# A nanobody interface with an AraC-family transcriptional regulator

The target is an AraC-family transcriptional regulator from Pseudomonadota, possibly a single domain of it: MKNDSEIGLHCPDRRVVNAVGLMRQRTFEPGSIASIAQAIGTTERELTRLFRKHLRVAPLQYWRGMRLNTAKWMVVNSDRSITQIAYECGFTDSSHLIHWFKREYNVTPSKLRRLQSDFGVH

The starting binder is a nanobody (VHH): QVKLEESGGGLVQAGGSLRLSCAASGRTLIIFTMGWFRQTPGKERELVAAISWFSGFTHYADSVKGRFTISRDNAKSTVYLQMNSLKPEDTAVYYCAAQGLGGRFAYWGPGTQVTVSS

Predicted complex (target, then binder):
């Protein structure tokens, strides 16, 4: 249960909390939802049900969301190249990051960097 | 659904300090970023500081850099804003806000008044 991402969370299911903790520990590693489910003693199907019930997203979307959130912070707060950010956030290359970043945020990393006068807030 | 509630606002003399707290409850695992905004009458809300919920990255508006510090206590689902060297220009309603997936600040507290007298 305890790790540096552990929070005094109001979530009724400990398996969701444990899975999120593992996803955080493994944010930048390749891996499968099946491996997360196995590590916490459940099935991928049950983990998906729990994530949709409690977090209203699929487990893979949530895990990728952690990587994308980190990348967004680097885009906004640094001059690092998009390629460098992709590598550091566990994407295979810049095209892989750009694809998912655009799907998640409806803007490319480069465009967000150009528009970032207030951290991408309108 | 996430509920945010600020505390710690009040009246303080210029040069003084205040510490704001924001407690999150509900589905807090969907929170990826927490932030503080402020608003003075007749102006748009402005971002003051933000912190990544899981990684701890921080961001500050230029007007508060070196004076304000954002921090988190993940065990308590709480974010803090330590405000030092306060100026009358810092007088505003301060709002806690949170981002989930998609990058918008979708969750907001009701706000807490900070008043800095000269």
């Amino acid at each position: 249960m305890k790790n540096d991402s552990e929070i005094g969370l109001h979530c009724p299911d400990r398996r969701v909390v444990n899975a999120v903790g593992l996803m955080r520990q493994r944010t930048f590693e390749p891996g499968s939802i099946a491996s997360i489910a196995q590590a916490i003693g459940t099935t991928e199907r049950e983990l998906t049900r729990l994530f949709r019930k409690h977090l209203r997203v699929a487990p893979l979307q949530y895990w990728r969301g952690m990587r994308l959130n980190t990348a967004k912070w680097m885009v906004v707060n640094s001059d690092r190249s998009i390629t460098q950010i992709a590598y550091e956030c566990g994407f295979t290359d810049s095209s892989h990051l750009i694809h998912w970043f655009k799907r998640e945020y409806n803007v490319t990393p480069s465009k967000l960097r150009r528009l970032q006068s207030d951290f991408g807030v309108h | 659904q996430v509920k945010l509630e600020e505390s710690g606002g009040g009246l303080v003399q210029a040069g003084g300090s205040l510490r704001l707290s924001c407690a999150a409850s509900g589905r807090t695992l969907i929170i990826f970023t927490m932030g503080w905004f402020r608003q003075t009458p007749g102006k748009e809300r402005e971002l003051v500081a933000a912190i990544s919920w899981f990684s701890g990255f921080t961001h500050y508006a230029d007007s508060v850099k070196g004076r304000f510090t954002i921090s988190r206590d993940n065990a308590k689902s709480t974010v803090y804003l330590q405000m030092n060297s306060l100026k009358p220009e810092d007088t505003a309603v301060y709002y806690c806000a949170a981002q989930g997936l998609g990058g918008r600040f979708a969750y907001w507290g009701p706000g807490t008044q900070v008043t800095v007298s000269s």

The site is largely helical. The binder's CDR1 meets a hydrophobic patch formed by the target's Val17, Val20, Leu55 and Tyr62, CDR2 covers target Trp73 and reaches Arg24, and CDR3 lies near target Lys72, Glu104 and Val121. Residues are numbered sequentially along each chain, not by an antibody scheme. All structures and binding outcomes here are computed predictions rather than measurements. Each design is built on and compared with the best so far, called the incumbent.

## CDR3 and the target's C-terminal tail

Mutating the binder's phenylalanine 105 to tryptophan increases predicted affinity, and this design becomes the incumbent. Phenylalanine rests against target Val121, whereas tryptophan lies against Asp118 and Phe119. The broader indole ring probably covers this part of the tail better, outweighing a lost contact between binder Phe57 and target Met74.

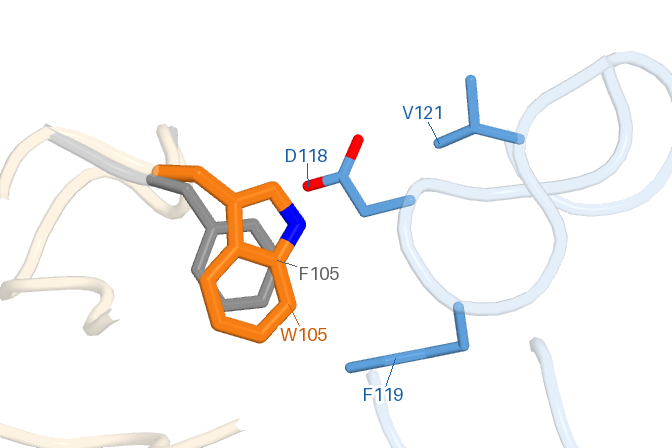
Phenylalanine 105 to tryptophan beside target Asp118, Phe119 and Val121, with the old side chain gray, the new one orange and target residues blue. The close-ups each come from a single predicted structure, whose polar contacts are dashed; the text goes by what most predictions agree on, which may be fewer bonds.

## CDR2 around the target's Trp73

Predicted affinity decreases sharply when binder serine 52 is changed to glutamate. Both residues touch target Trp73, and glutamate adds a hydrogen bond to Asn69. Other contacts shift, with binder Leu29 leaving target Val20 and binder Thr58 losing its backbone hydrogen bond to target Asn77. A longer, charged side chain may fit poorly here even with a hydrogen-bond partner.

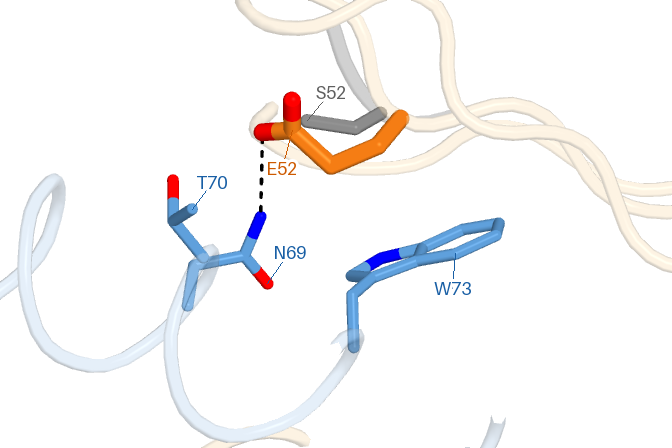
Serine 52 to glutamate, with target Asn69, Thr70 and Trp73.

The binder's serine 55 to aspartate mutation also brings a large decrease in predicted affinity. Serine has no persistent target contact in this incumbent, and the variant cannot be placed reliably, so the contacts offer no explanation.

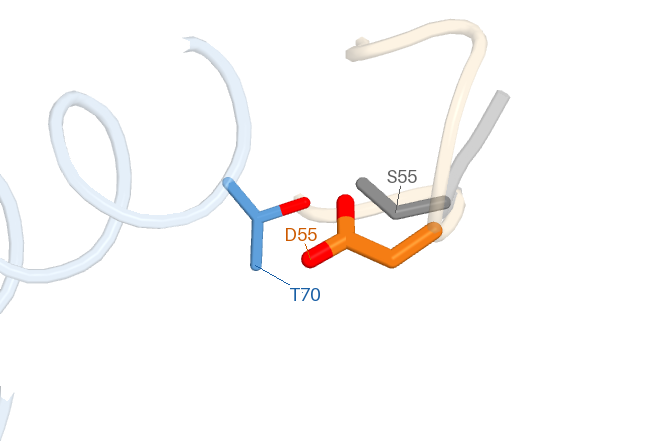
Serine 55 to aspartate, overlaid on the earlier design's pose near target Thr70.

With binder serine 52 mutated to glycine, predicted affinity decreases steeply, and no dependable complex emerges. Glycine removes the side chain that touches target Trp73 and may loosen the loop. Together with glutamate, it suggests that this position needs a side chain, but a small one.

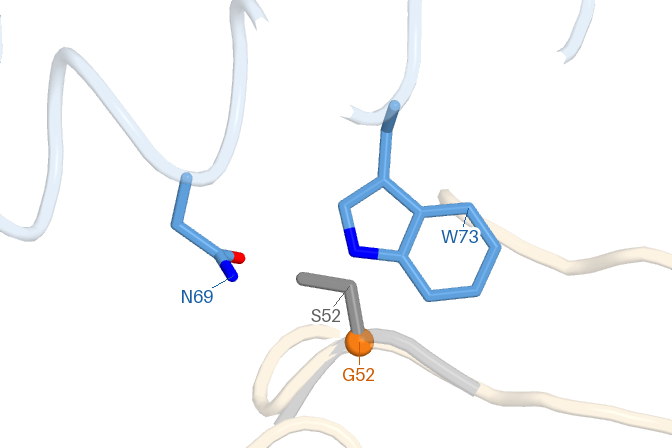
Serine 52 to glycine, overlaid on the earlier design's pose with target Asn69 and Trp73.

Changing binder phenylalanine 57 to arginine leaves predicted affinity about the same, and the incumbent stays. Arginine keeps the contact with target Trp73, plausibly because its long chain and flat guanidinium group can also lie against an indole. Elsewhere, binder Trp53 gains target Leu9 while binder Trp105 loses target Phe119.

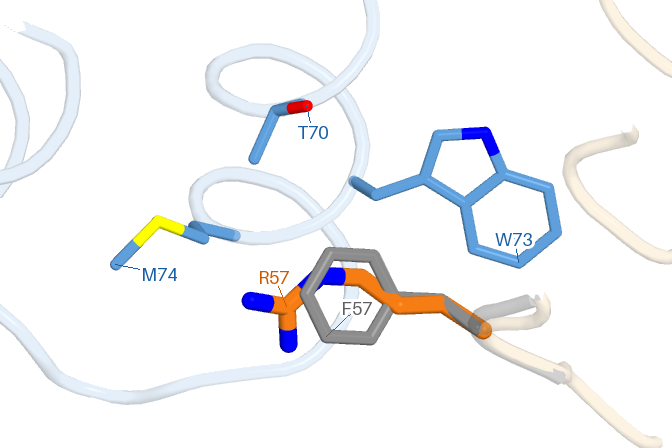
Phenylalanine 57 to arginine, with target Thr70, Trp73 and Met74.

## The hydrophobic patch under CDR1 and CDR2

Binder leucine 29 to tyrosine decreases predicted affinity. Leucine nestles among target Cys11, Val17, Val20 and Leu55. Tyrosine keeps Leu55 and the backbone hydrogen bond to target Tyr62, but trades the others for Leu9 and His54, hydrogen bonding to the His54 backbone. Binder Ile30 also loses target Leu55. The ring appears unable to settle where leucine does.

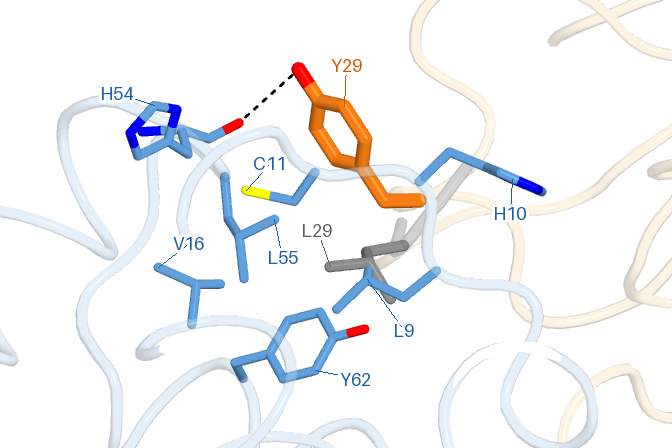
Leucine 29 to tyrosine, with target Leu9, Cys11, His54, Leu55 and Tyr62.

A large decrease in predicted affinity follows the mutation of binder phenylalanine 54 to leucine. Phenylalanine spans target Ile7, Val20, Arg24 and Met66, and its backbone hydrogen bonds to Arg24. The variant's placement is uncertain, but a smaller, branched side chain probably cannot bridge these residues as a flat ring does.

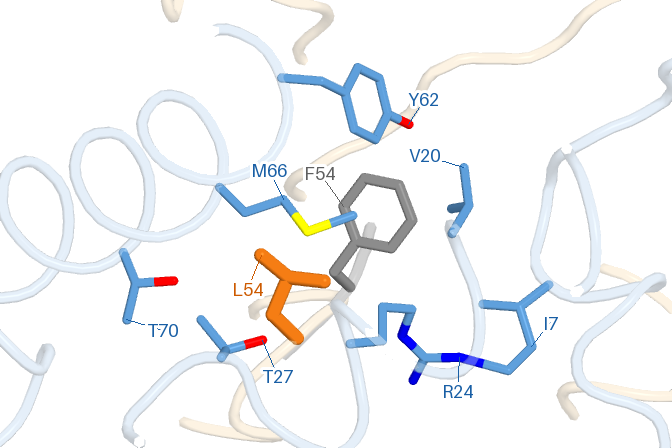
Phenylalanine 54 to leucine, with target Ile7, Val20, Arg24 and Met66.

Mutating binder leucine 29 to phenylalanine greatly decreases predicted affinity and yields no trustworthy binding geometry. Both residues are hydrophobic, so shape is the likelier problem: a rigid ring may not fit among target Cys11, Val17, Val20 and Leu55.

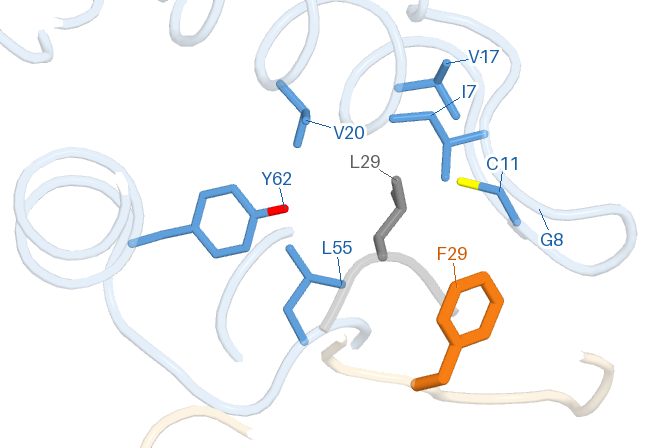
Leucine 29 to phenylalanine, overlaid on the earlier design's pose with target Cys11, Val17, Val20 and Leu55.

For binder leucine 29 to serine, predicted affinity decreases. The backbone hydrogen bond to target Tyr62 survives, but leucine's nonpolar contacts give way to one with Leu9, and binder Ile30 again loses target Leu55. A short, polar side chain presumably leaves the pocket unfilled.

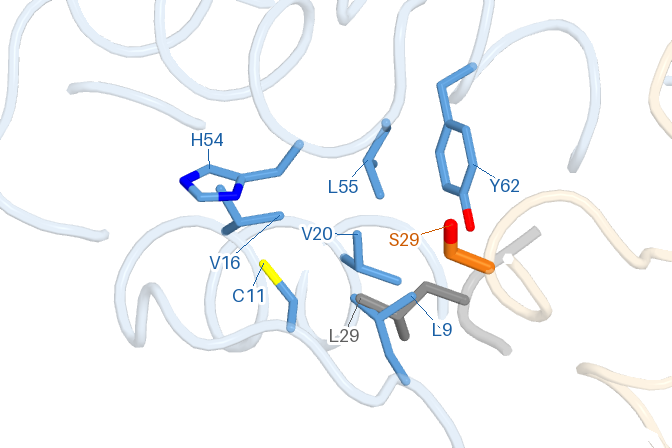
Leucine 29 to serine, with target Leu9, Cys11, Val20, Leu55 and Tyr62.

## CDR3 beside the target's Glu104

Replacing binder leucine 101 with arginine decreases predicted affinity substantially. Leucine lies against target Gln61, Gly65 and Glu104. Arginine forms a salt bridge with Glu104 and touches Val57, but abandons Gln61 and Gly65, while binder Phe54, Thr58 and Trp105 each lose a contact. The charge pair seems a poor exchange for close packing against the helix.

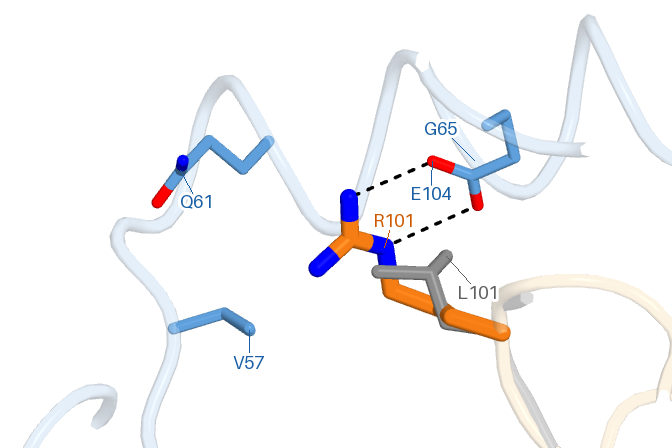
Leucine 101 to arginine, with target Val57, Gln61, Gly65 and Glu104.

When binder glycine 102 is mutated to asparagine, predicted affinity increases, making this design the incumbent. Either residue only grazes target Glu104 and Tyr105, so local contacts do not explain the gain. Farther away, binder Thr28 and Leu29 engage target His10 and binder Trp53 reaches target Leu9, although binder Ala50 loses target Phe119. Asparagine may act indirectly by restricting CDR3's flexibility.

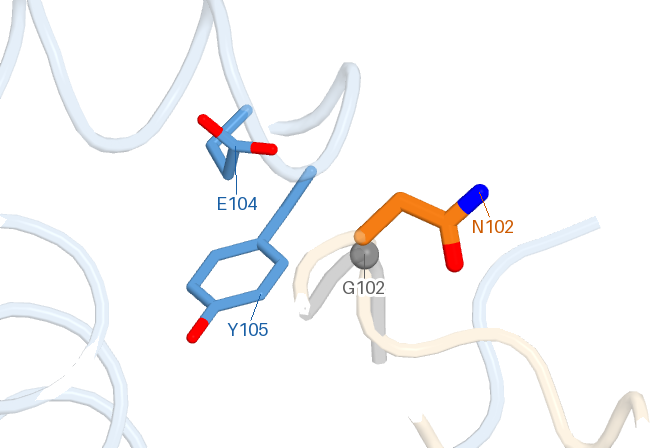
Glycine 102 to asparagine, with target Glu104 and Tyr105.

## CDR1 and the target's N-terminal loop

On this incumbent, binder leucine 29 to phenylalanine again causes a large decrease in predicted affinity, with no reliable arrangement of the complex. Leucine's contacts now also include target Leu9, His10 and Val16, with a hydrogen bond joining its backbone to that of His10. This enclosed setting apparently suits the ring no better.

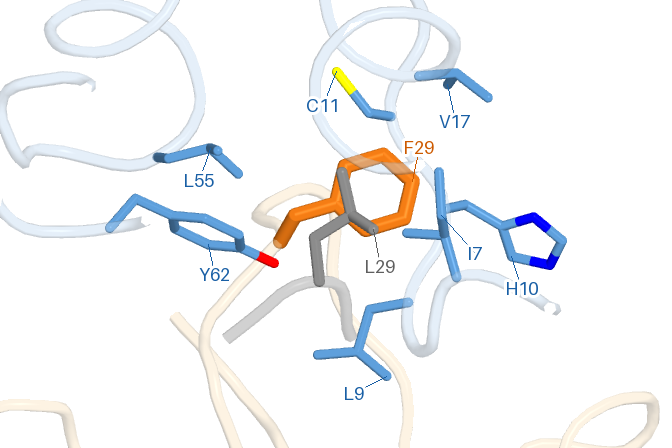
Leucine 29 to phenylalanine, with target Leu9, His10, Cys11, Val17 and Leu55.

Predicted affinity decreases markedly with the mutation of binder threonine 28 to serine, and the variant's position is unresolved. Threonine touches target Leu9 and hydrogen bonds to the His10 backbone through both main chain and side chain. Serine retains a hydroxyl, so the missing methyl group may matter for packing or for orienting these bonds.

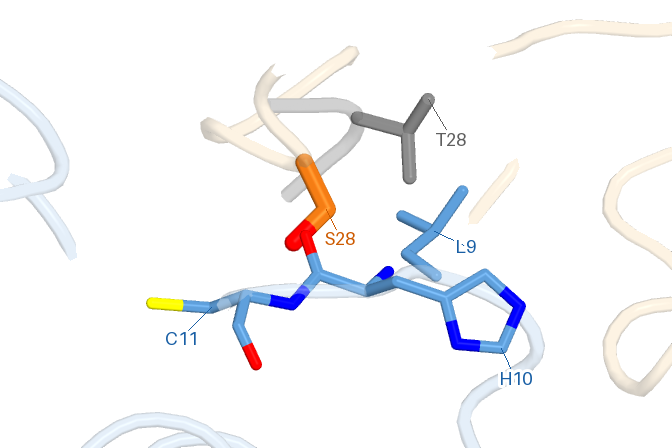
Threonine 28 to serine, overlaid on the earlier design's pose with target Leu9, His10 and Cys11.

## The edge of CDR2

Binder serine 55 to arginine has little effect on predicted affinity and is not carried forward. Serine now hydrogen bonds to target Thr70. Arginine instead reaches target Phe28 and bonds to the Arg24 backbone, at the price of approaching Arg24's positive charge. Binder Phe54 gains target Ile7, and binder His59 loses its hydrogen bond to target Asn77. These changes may roughly cancel.

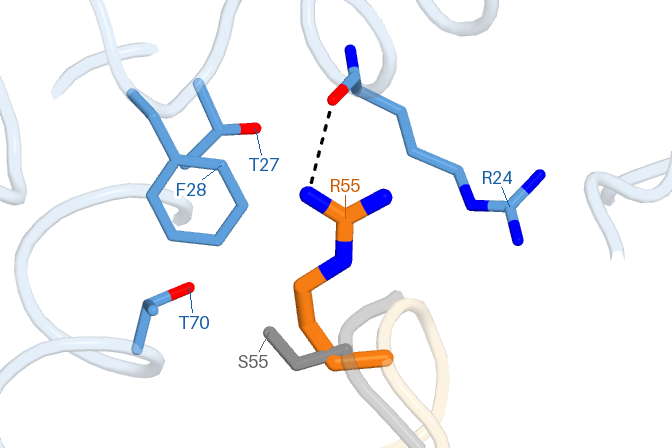
Serine 55 to arginine, with target Arg24, Thr27, Phe28 and Thr70.

## The helix around Gly65 and the adjoining pocket

The design with binder leucine 101 changed to glycine shows a steep decrease in predicted affinity and no credible binding mode. Glycine has no side chain to cover target Gln61, Gly65 and Glu104. Arginine also gives up Gln61 and Gly65, which supports the inference that this packing matters.

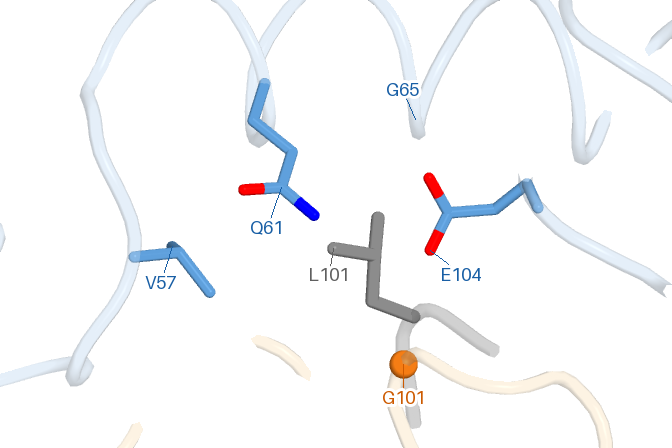
Leucine 101 to glycine, overlaid on the earlier design's pose with target Val57, Gln61, Gly65 and Glu104.

Enlarging binder phenylalanine 32 to tryptophan strongly decreases predicted affinity. Both rings contact target Tyr62, Gly65, Met66 and Asn69, but binder Trp53 loses target Leu9, binder Leu101 loses target Glu104, and binder Trp105 loses a hydrogen bond to the target's Asp118 backbone. The extra bulk may lever neighboring loops away.

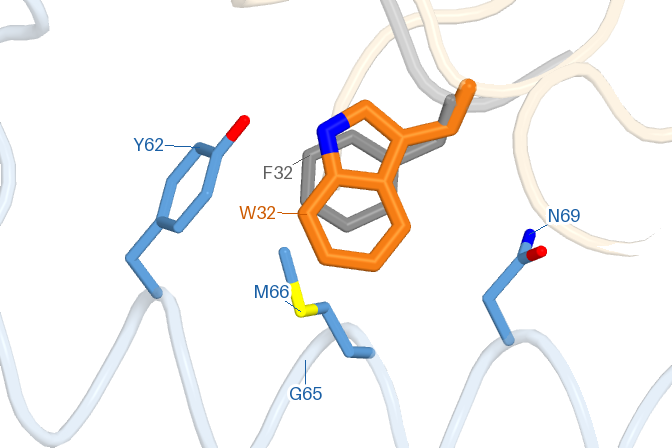
Phenylalanine 32 to tryptophan, with target Tyr62, Gly65, Met66 and Asn69.

Trimming binder leucine 29 to alanine decreases predicted affinity. Alanine retains only target Leu9 and the backbone hydrogen bond to Tyr62, while binder Thr28 and Trp53 lose contacts with the target's N-terminal segment. As with serine, the side chain is probably too short to fill the pocket.

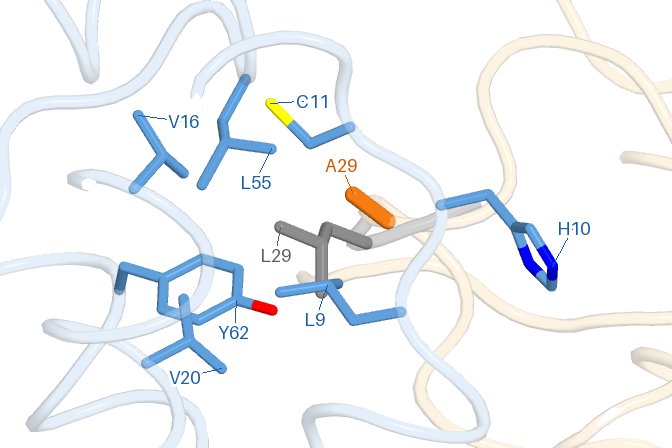
Leucine 29 to alanine, with target Leu9, His10, Val16, Val20, Leu55 and Tyr62.

## What the target asks of a binder

The best design carries phenylalanine 105 to tryptophan and glycine 102 to asparagine. Its interface is modelled with confidence, and its predicted affinity is far higher than that of the starting nanobody.

Its sequence is: QVKLEESGGGLVQAGGSLRLSCAASGRTLIIFTMGWFRQTPGKERELVAAISWFSGFTHYADSVKGRFTISRDNAKSTVYLQMNSLKPEDTAVYYCAAQGLNGRWAYWGPGTQVTVSS

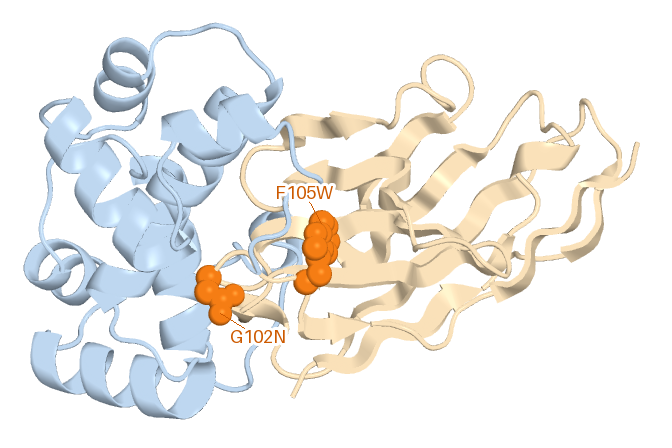
The final complex, with the target pale blue, the binder pale orange and side chains that differ from the start as orange spheres.

The predictions favor closely fitted hydrophobic side chains at the core of the interface. On the binder, these are leucine at 29 for the pocket around target Val17, Val20 and Leu55, phenylalanine at 32 and leucine at 101 against the helix around target Gly65, and phenylalanine at 54 across target Val20, Arg24 and Met66. They also favor threonine at binder position 28 beside target His10, serine at 52 against target Trp73, tryptophan at 105 by the target's tail, and asparagine at 102, whose benefit seems indirect.

Arginine is tolerated at binder positions 55 and 57 without predicted gain. The changes to avoid are rings or very short side chains at 29, extra bulk at 32, smaller residues at 28 and 54, glycine at 52 or 101, acidic residues at 52 or 55, and arginine at 101. In these models, a new hydrogen bond or salt bridge does not make up for disturbed core packing.